The target is an ASCH domain-containing protein from an unclassified Rhodanobacter.

Target sequence: MSTKSARIDYLAAALSAQFPARSVTRTFRMHTERPDSELEPGLFTVLGNGVADYPYEHSDYGPGLDAPAQTELGALRLIVTGQIKLAEGTEGAQVEAAEFDMLADLEAFANAAIGDDKLVTLRLLNARQSAQLDAPYGWIHTEWLLPLLEE

Starting binder sequence: SEPLITEEELEEKMEEFEEELEEELLEFFEEVKDSKDIEKIKADALDIFAFKVGQVAQFLEENNMEGYFKKSAKRLAKVFIRVTKEGLLEILAN

In silico complex, binder last:
Amino acid sequence: MSTKSARIDYLAAALSAQFPARSVTRTFRMHTERPDSELEPGLFTVLGNGVADYPYEHSDYGPGLDAPAQTELGALRLIVTGQIKLAEGTEGAQVEAAEFDMLADLEAFANAAIGDDKLVTLRLLNARQSAQLDAPYGWIHTEWLLPLLEE
Amino acid sequence: SEPLITEEELEEKMEEFEEELEEELLEFFEEVKDSKDIEKIKADALDIFAFKVGQVAQFLEENNMEGYFKKSAKRLAKVFIRVTKEGLLEILAN
């Protein structure tokens, strides 16, 4: 098992521990392939999204030096999706509100992660929502960066 | 090429880098103690760390000791994690 996969598993376990009322998984599936019991409380899926070199911005390093080539800092790019199913007949604005509730949980997780040495530098970069297209189903898509400072 | 300094000299220099990083981070967290922009604080602290790692990389290259980079970066990472965790937790407590 790779240390990157283990770090992603660690993050998913921490997320699950903080929000036991939600479901958390490592395998994304379309909402049509998920039981209502997972979707109704809101389901987070934690996914790897590749690796990156952490940006190195030193304009004063001297002419001709390629700063990114001199750094061995690594980072995991991550995706955390949220999926939820509300009652039939639920309006799009209510779906949107449930999506914002899931995003607020992820924002709280990013703050709580500061107390964990393995996650202290975890950053939530952006988020997107369904735009009410699939009511009574909602979803969010969030992108994250986790620098691997001791790897 | 042959290393240009001894391992004792490298150890002394690394202790200096570690102290410099800690001091720079503590000064940074004092400057941002009233900020509520946690994501920017994380990004800026990481930039301070990355700059120090770059200084170490340059020092090792100048002394034909590039093979020590990973160990040296890990030493800096431990300082960074400790100081930055304490700084961020203090900001969140406000």
């Amino acid at each position: 098992m790779s240390t990157k996969s283990a770090r992603i598993d660690y993050l998913a376990a921490a997320l699950s521990a903080q929000f036991p009322a939600r479901s958390v998984t490592r395998t994304f599936r379309m909402h049509t392939e998920r039981p209502d019991s997972e979707l109704e409380p809101g389901l987070f899926t934690v996914l790897g999204n590749g690796v990156a070199d952490y940006p190195y911005e030193h304009s004063d390093y001297g002419p001709g030096l390629d700063a990114p080539a001199q750094t061995e800092l690594g980072a995991l790019r991550l995706i955390v999706t949220g999926q939820i199913k509300l009652a039939e007949g639920t309006e799009g604005a209510q779906v949107e509100a449930a999506e914002f509730d899931m995003l607020a949980d992820l924002e709280a997780f990013a703050n709580a992660a500061i107390g964990d040495d393995k996650l202290v530098t975890l950053r939530l970069l952006n988020a997107r929502q369904s735009a009410q297209l699939d009511a009574p189903y909602g979803w969010i898509h969030t992108e994250w960066l986790l620098p691997l400072l001791e790897e | 090429s042959e290393p240009l300094i001894t391992e004792e000299e490298l150890e002394e220099k690394m202790e200096e880098f570690e102290e410099e990083l800690e001091e720079e981070l503590l000064e940074f967290f004092e400057e941002v103690k009233d900020s509520k922009d946690i994501e920017k604080i994380k990004a800026d602290a990481l930039d301070i760390f990355a700059f120090k790692v770059g200084q170490v990389a340059q020092f090792l290259e100048e002394n034909n000791m590039e093979g020590y980079f990973k160990k040296s970066a890990k030493r800096l990472a431990k300082v960074f994690i400790r100081v930055t965790k304490e700084g961020l937790l203090e900001i969140l407590a406000n």

All structures and outcomes below are predicted by computation, and none has been checked by experiment.

## Mutant 1

Q: Binder F49, in helix 2, packs against the target's L73 and L149. Is F to A at position 49 likely to be harmful to binding?

A: Yes, likely harmful. The mutant has no reliably modelled placement on the target. Alanine probably cannot fill the space between the two leucines as the ring does. The starting design remains the baseline.

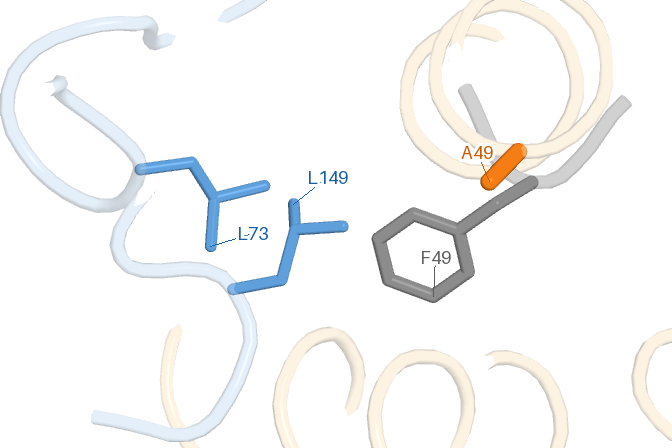
F to A at position 49 near target L73 and L149, with the old side chain gray, the new one orange and target residues blue. Here and below, any dashes link polar atoms that lie close in one sampled model; the text follows the consensus of the predictions, so the two can differ.

## Mutant 2

Q: Binder L46, in helix 2, touches target Y54, T121, P147 and L149. If we introduced L to V at position 46, should we expect the binder to improve?

A: Yes, improvement expected. V46 keeps the first three contacts and gives up L149. A shorter hydrophobic side chain may let the helix settle more comfortably. This mutant becomes the baseline.

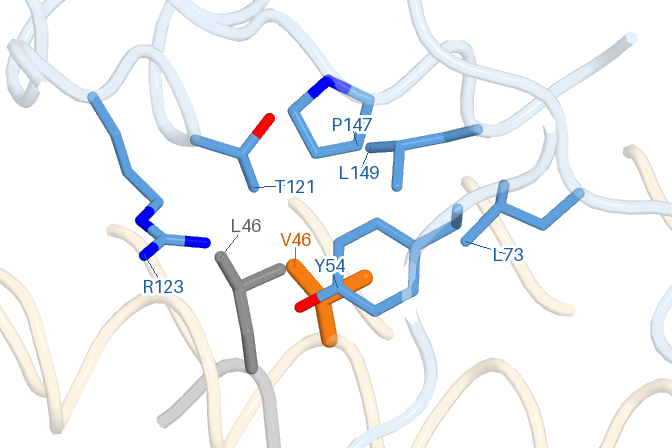
L to V at position 46, with target Y54, T121, P147 and L149.

## Mutant 3

Q: Binder F80, in helix 3, rests on target T121 and L149. Is F to Y at position 80 harmful or helpful?

A: Harmful, the prediction suggests. Y80 keeps both partners, but the binder shifts. It picks up target P55 and T71, while V46 loses target T121 and P147, and binder E39 loses target R123. The added hydroxyl may be too polar or bulky here. F80 stays.

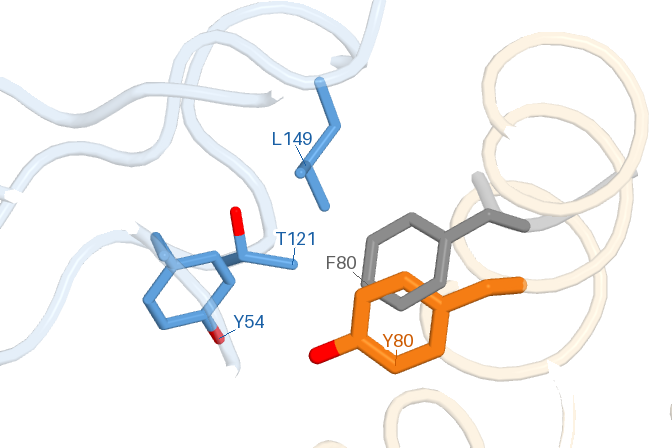
F to Y at position 80, with target Y54, T121 and L149.

## Mutant 4

Q: Binder D47, in helix 2, hydrogen-bonds to target Y54, touches Y56 and lies near the like-charged E57. Binder F80 contacts target T121 and L149. Is predicted binding enhanced by D to Y at position 47 plus F to Y at position 80?

A: No, diminished. Y47 finds no lasting partner, and although Y80 keeps its contacts, the binder again shifts and V46 loses target T121 and P147. The mutation at 80 is unfavorable alone, so the cost of losing D47's hydrogen bond is unclear. Neither is kept.

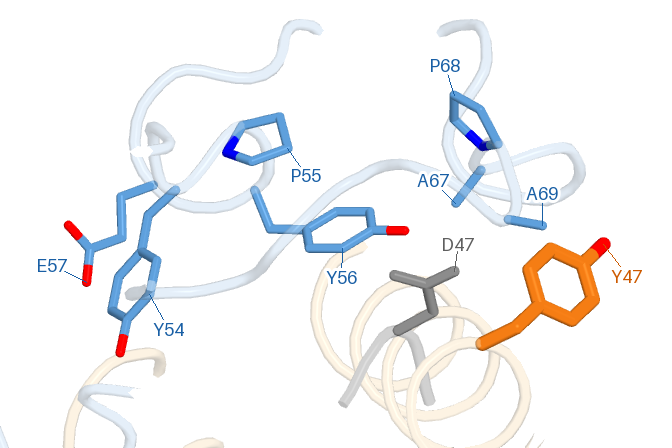
D to Y at position 47, with target Y54, Y56 and E57.

## Mutant 5

Q: Binder V46 sits against target Y54, T121 and P147, and binder I81, in helix 3, against target D117 and L149. Is V to F at position 46 with I to A at position 81 an upgrade?

A: No, a large predicted downgrade. No dependable complex emerges. Crowding at 46, lost packing at 81 or both could be responsible. The baseline holds.

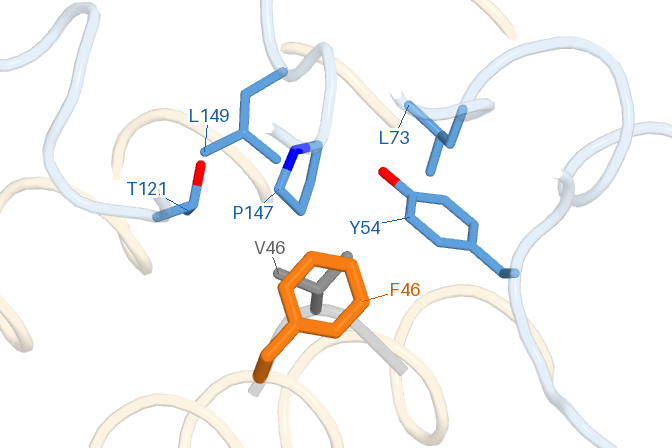
V to F at position 46, with target Y54, T121, P147 and L149.

## Mutant 6

Q: Binder E39, in helix 2, leans on target R123, and V46 has the partners just described. Is E to Y at position 39 with V to F at position 46 likely to be harmful to binding?

A: Yes, likely very harmful. The binder's placement is again uncertain. Two new rings may be more than this face of helix 2 can accommodate, but their effects cannot be separated. Both are discarded.

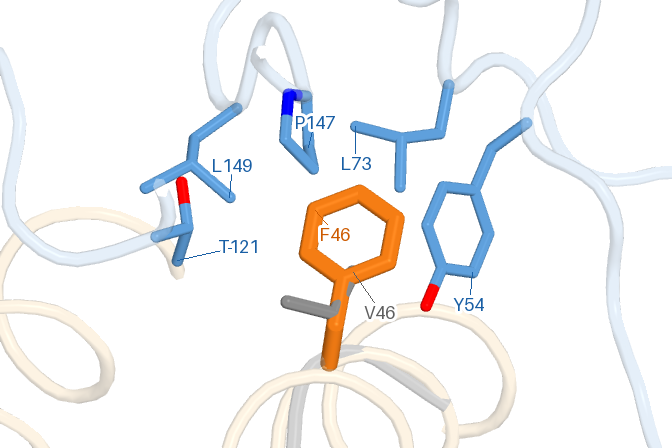
V to F at position 46, overlaid on the baseline's pose, with target Y54, T121 and P147.

## Mutant 7

Q: Binder F51, in helix 2, packs against Y61 in a target loop. If we introduced F to V at position 51, should we expect the binder to improve?

A: No, expect no meaningful change. V51 only grazes target Y56, so the ring's contact with Y61 seems to be worth little. The baseline keeps F51.

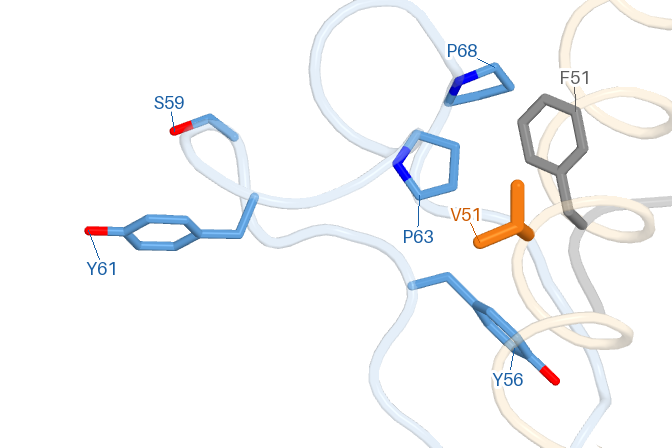
F to V at position 51, with target Y56 and Y61.

## Mutant 8

Q: Binder E39 touches target R123, and the backbone of binder A43, one turn along, hydrogen-bonds to target Y54. Is E to N at position 39 with A to R at position 43 harmful or helpful?

A: Helpful, according to the prediction. N39 still touches R123 and adds a hydrogen bond to the backbone of target L124. R43 keeps the Y54 bond and packs on R123 despite their shared positive charge. The new bond to the target's strand is a plausible source of the gain, though this pair alone cannot show it. Both mutations enter the baseline.

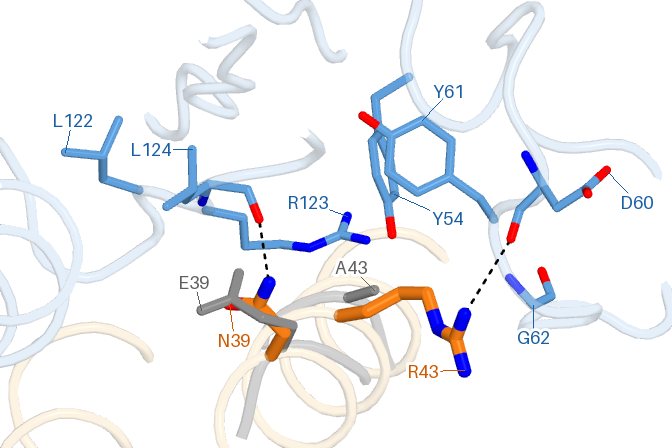
E to N at position 39 and A to R at position 43, with target Y54, R123 and L124.

## Mutant 9

Q: Binder A50, in helix 2, lies against target Y54. Is predicted binding enhanced by A to V at position 50?

A: No, essentially unaltered. V50 merely brushes target Y54 and Y61, so its extra carbons appear to add no useful packing. A50 stays.

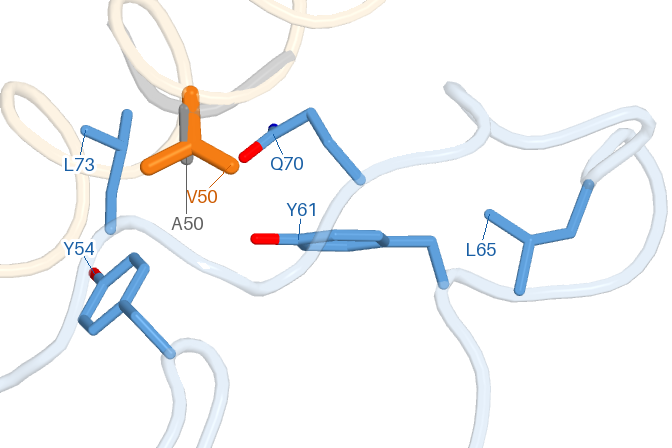
A to V at position 50, with target Y54 and Y61.

## Mutant 10

Q: Binder I81 contacts target D117 and L149. Is I to R at position 81 an upgrade?

A: No, a large predicted downgrade. R81 keeps L149, hydrogen-bonds to the D117 backbone and forms a salt bridge with target E150. However, it also approaches the positive target R7, and binder L92 loses target N111. Repulsion and the cost of partly burying a charge may outweigh the new bonds. I81 is retained.

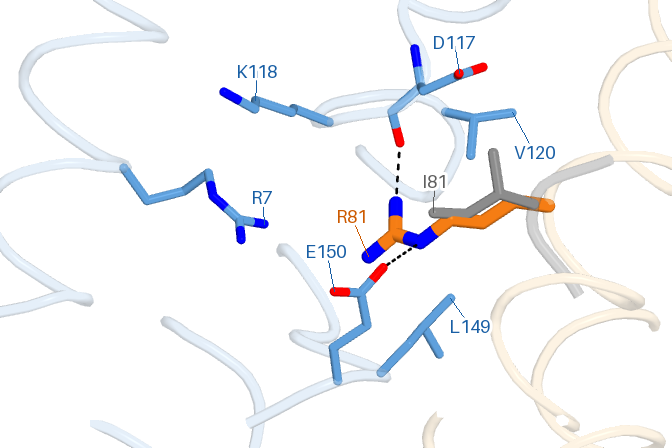
I to R at position 81, with target R7, D117, L149 and E150.

## Mutant 11

Q: Binder V46 meets target Y54, T121 and P147, while binder L88, in helix 3, meets target I114. Is V to F at position 46 with L to P at position 88 likely to be harmful to binding?

A: Yes, likely harmful. F46 keeps those partners and also reaches target L73, L148 and L149, so a ring can fit here. Helix 3 gains contacts with target V120 and E150, but P88 loses I114. Proline tends to disrupt helices and may explain the decline, though neither mutation is tried alone. The baseline stands.

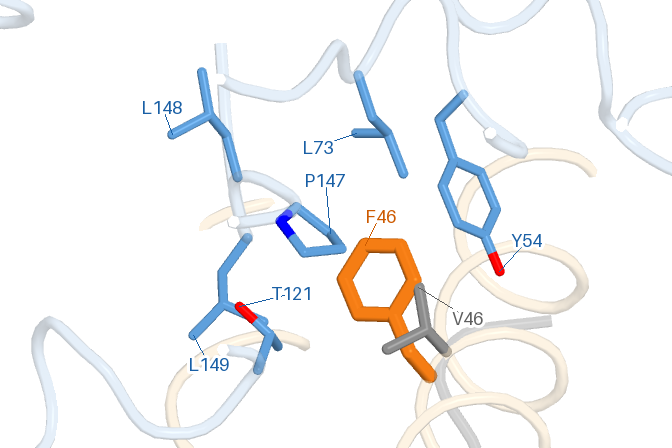
V to F at position 46, with target Y54, L73, T121, P147, L148 and L149.

## Mutant 12

Q: Binder R43 bonds to target Y54 through its backbone and packs on the like-charged target R123. If we introduced R to A at position 43, should we expect the binder to improve?

A: No, expect no meaningful change. A43 still touches R123, though the Y54 bond is gone. Since undoing this half of mutant 8 costs so little, N39 probably supplies that gain. R43 remains in the baseline.

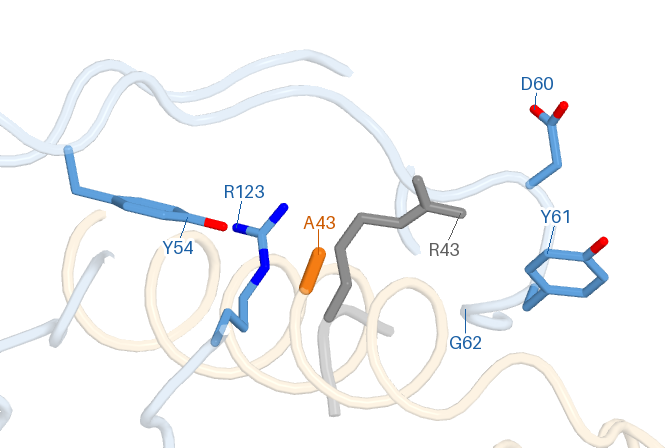
R to A at position 43, with target Y54 and R123.

## Mutant 13

Q: Binder N39 and R43 both touch target R123, and they hydrogen-bond to target L124 and Y54, respectively. Is N to Y at position 39 with R to I at position 43 harmful or helpful?

A: Predicted to be very harmful. The mutant has no trustworthy docked position. Y39 also appears in mutant 6, which suggests that a ring fits poorly beside the target's strand, but I43 may share the blame. Neither is carried forward.

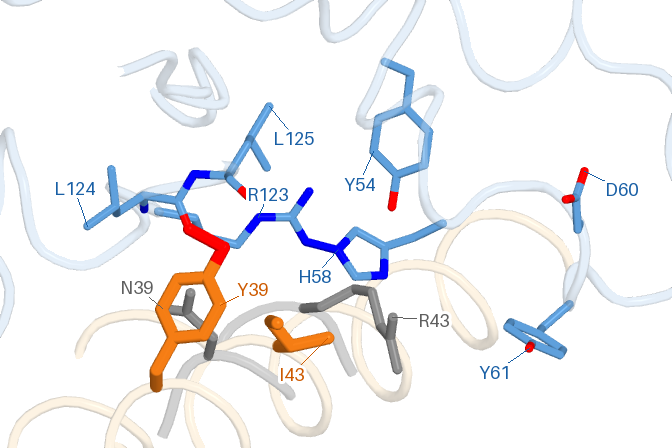
N to Y at position 39 and R to I at position 43, with target Y54, R123 and L124.

## Mutant 14

Q: In the present baseline, binder F51 has no consistent target partner. Is predicted binding enhanced by F to Y at position 51?

A: No, essentially unaltered. Y51 reaches target Y61 and G62 without evident benefit. Together with the valine result, this suggests a tolerant, peripheral position. F51 stays.

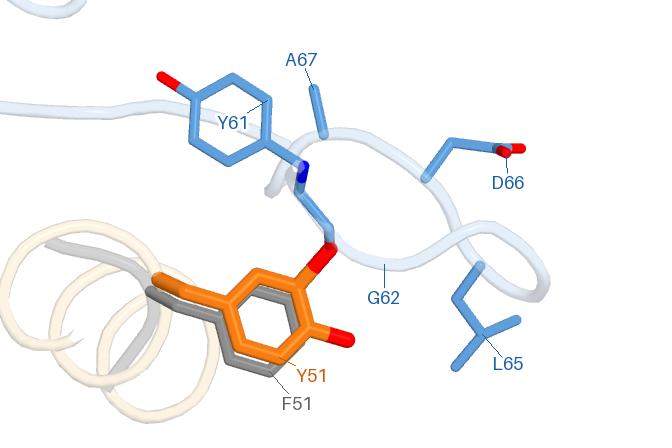
F to Y at position 51, with target Y61 and G62.

## Mutant 15

Q: Binder F80 packs against target T121 and L149. Is F to H at position 80 an upgrade?

A: No, a large predicted downgrade. H80 leaves both partners and hydrogen-bonds to target Y54. The binder shifts, gaining contacts around target Y54 and P55, while its N39 and K42 lose target R123 and its V46 loses target T121. As with tyrosine, a more polar ring seems ill-suited to this patch. F80 is kept.

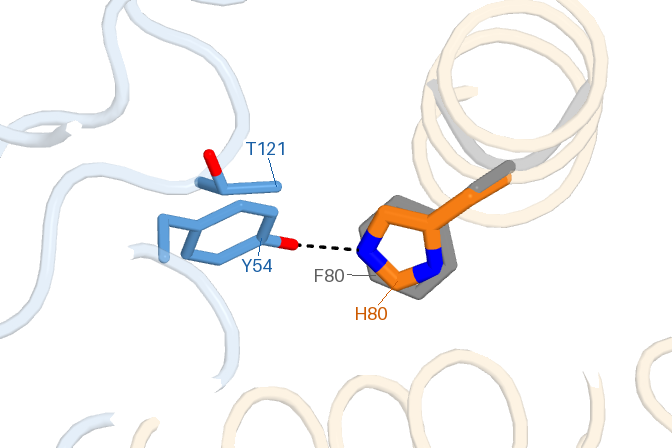
F to H at position 80, with the old binder overlaid on the new pose, beside target Y54 and T121.

## Mutant 16

Q: Binder F69, in helix 3, makes no persistent contact with the target in this baseline. Is F to V at position 69 likely to be harmful to binding?

A: No, likely beneficial. V69 has no regular partner either, so its own contacts do not explain the gain. Elsewhere, binder R43 forms a salt bridge with target E57 and binder F51 meets target P63, perhaps through a small adjustment of the helices. This mutant becomes the baseline.

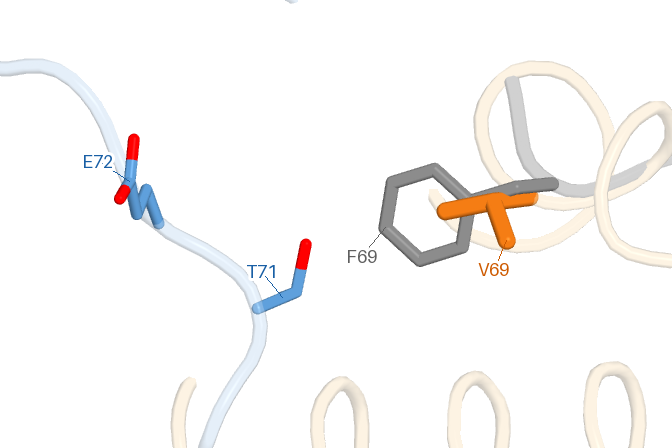
F to V at position 69, with target T71 and E72.

## What the predictions favor

The best design is mutant 16, predicted to be far better than the start, with a confidently modelled interface. It carries E to N at position 39, A to R at position 43, L to V at position 46 and F to V at position 69.

Final binder sequence: SEPLITEEELEEKMEEFEEELEEELLEFFEEVKDSKDINKIKRDAVDIFAFKVGQVAQFLEENNMEGYVKKSAKRLAKVFIRVTKEGLLEILAN

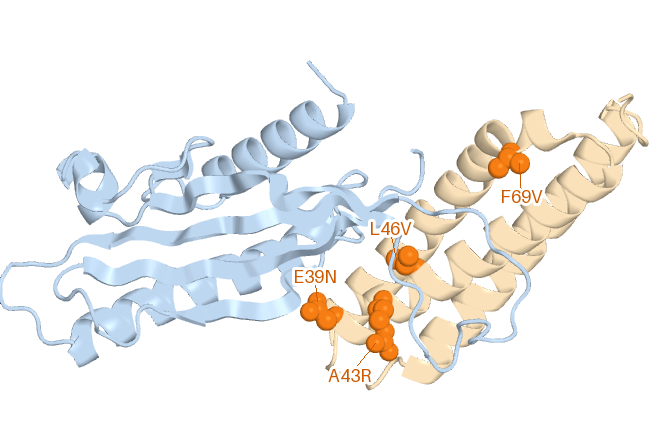
The whole final complex, with the target pale blue, the binder pale orange and side chains that differ from the start as orange spheres.

The predictions favor a hydrophobic center on the binder: a compact V46 against target Y54, T121 and P147, with F49, F80 and I81 gathered around target L149. Beside it, they favor a small polar residue at 39, where asparagine bonds to the target's L124 backbone. Valine is preferred to phenylalanine at 69, apparently for indirect reasons, while binder positions 43, 50 and 51 tolerate the single mutations tried.

Other modelled contacts are never tested in isolation. Binder K42 bonds to the backbone of target A110 and L122, binder D47 bonds to target Y54 and S59, and binder K85 pairs with target D117. The binder's L88, L89 and L92 cover target I114.

The predictions argue against alanine at 49, more polar rings at 80 and arginine at 81. Tyrosine at 39 or 47, isoleucine at 43, phenylalanine at 46, alanine at 81 and proline at 88 are suspect, but appear only in double mutants. Overall, preserving the fit of the hydrophobic center looks more valuable than adding contacts.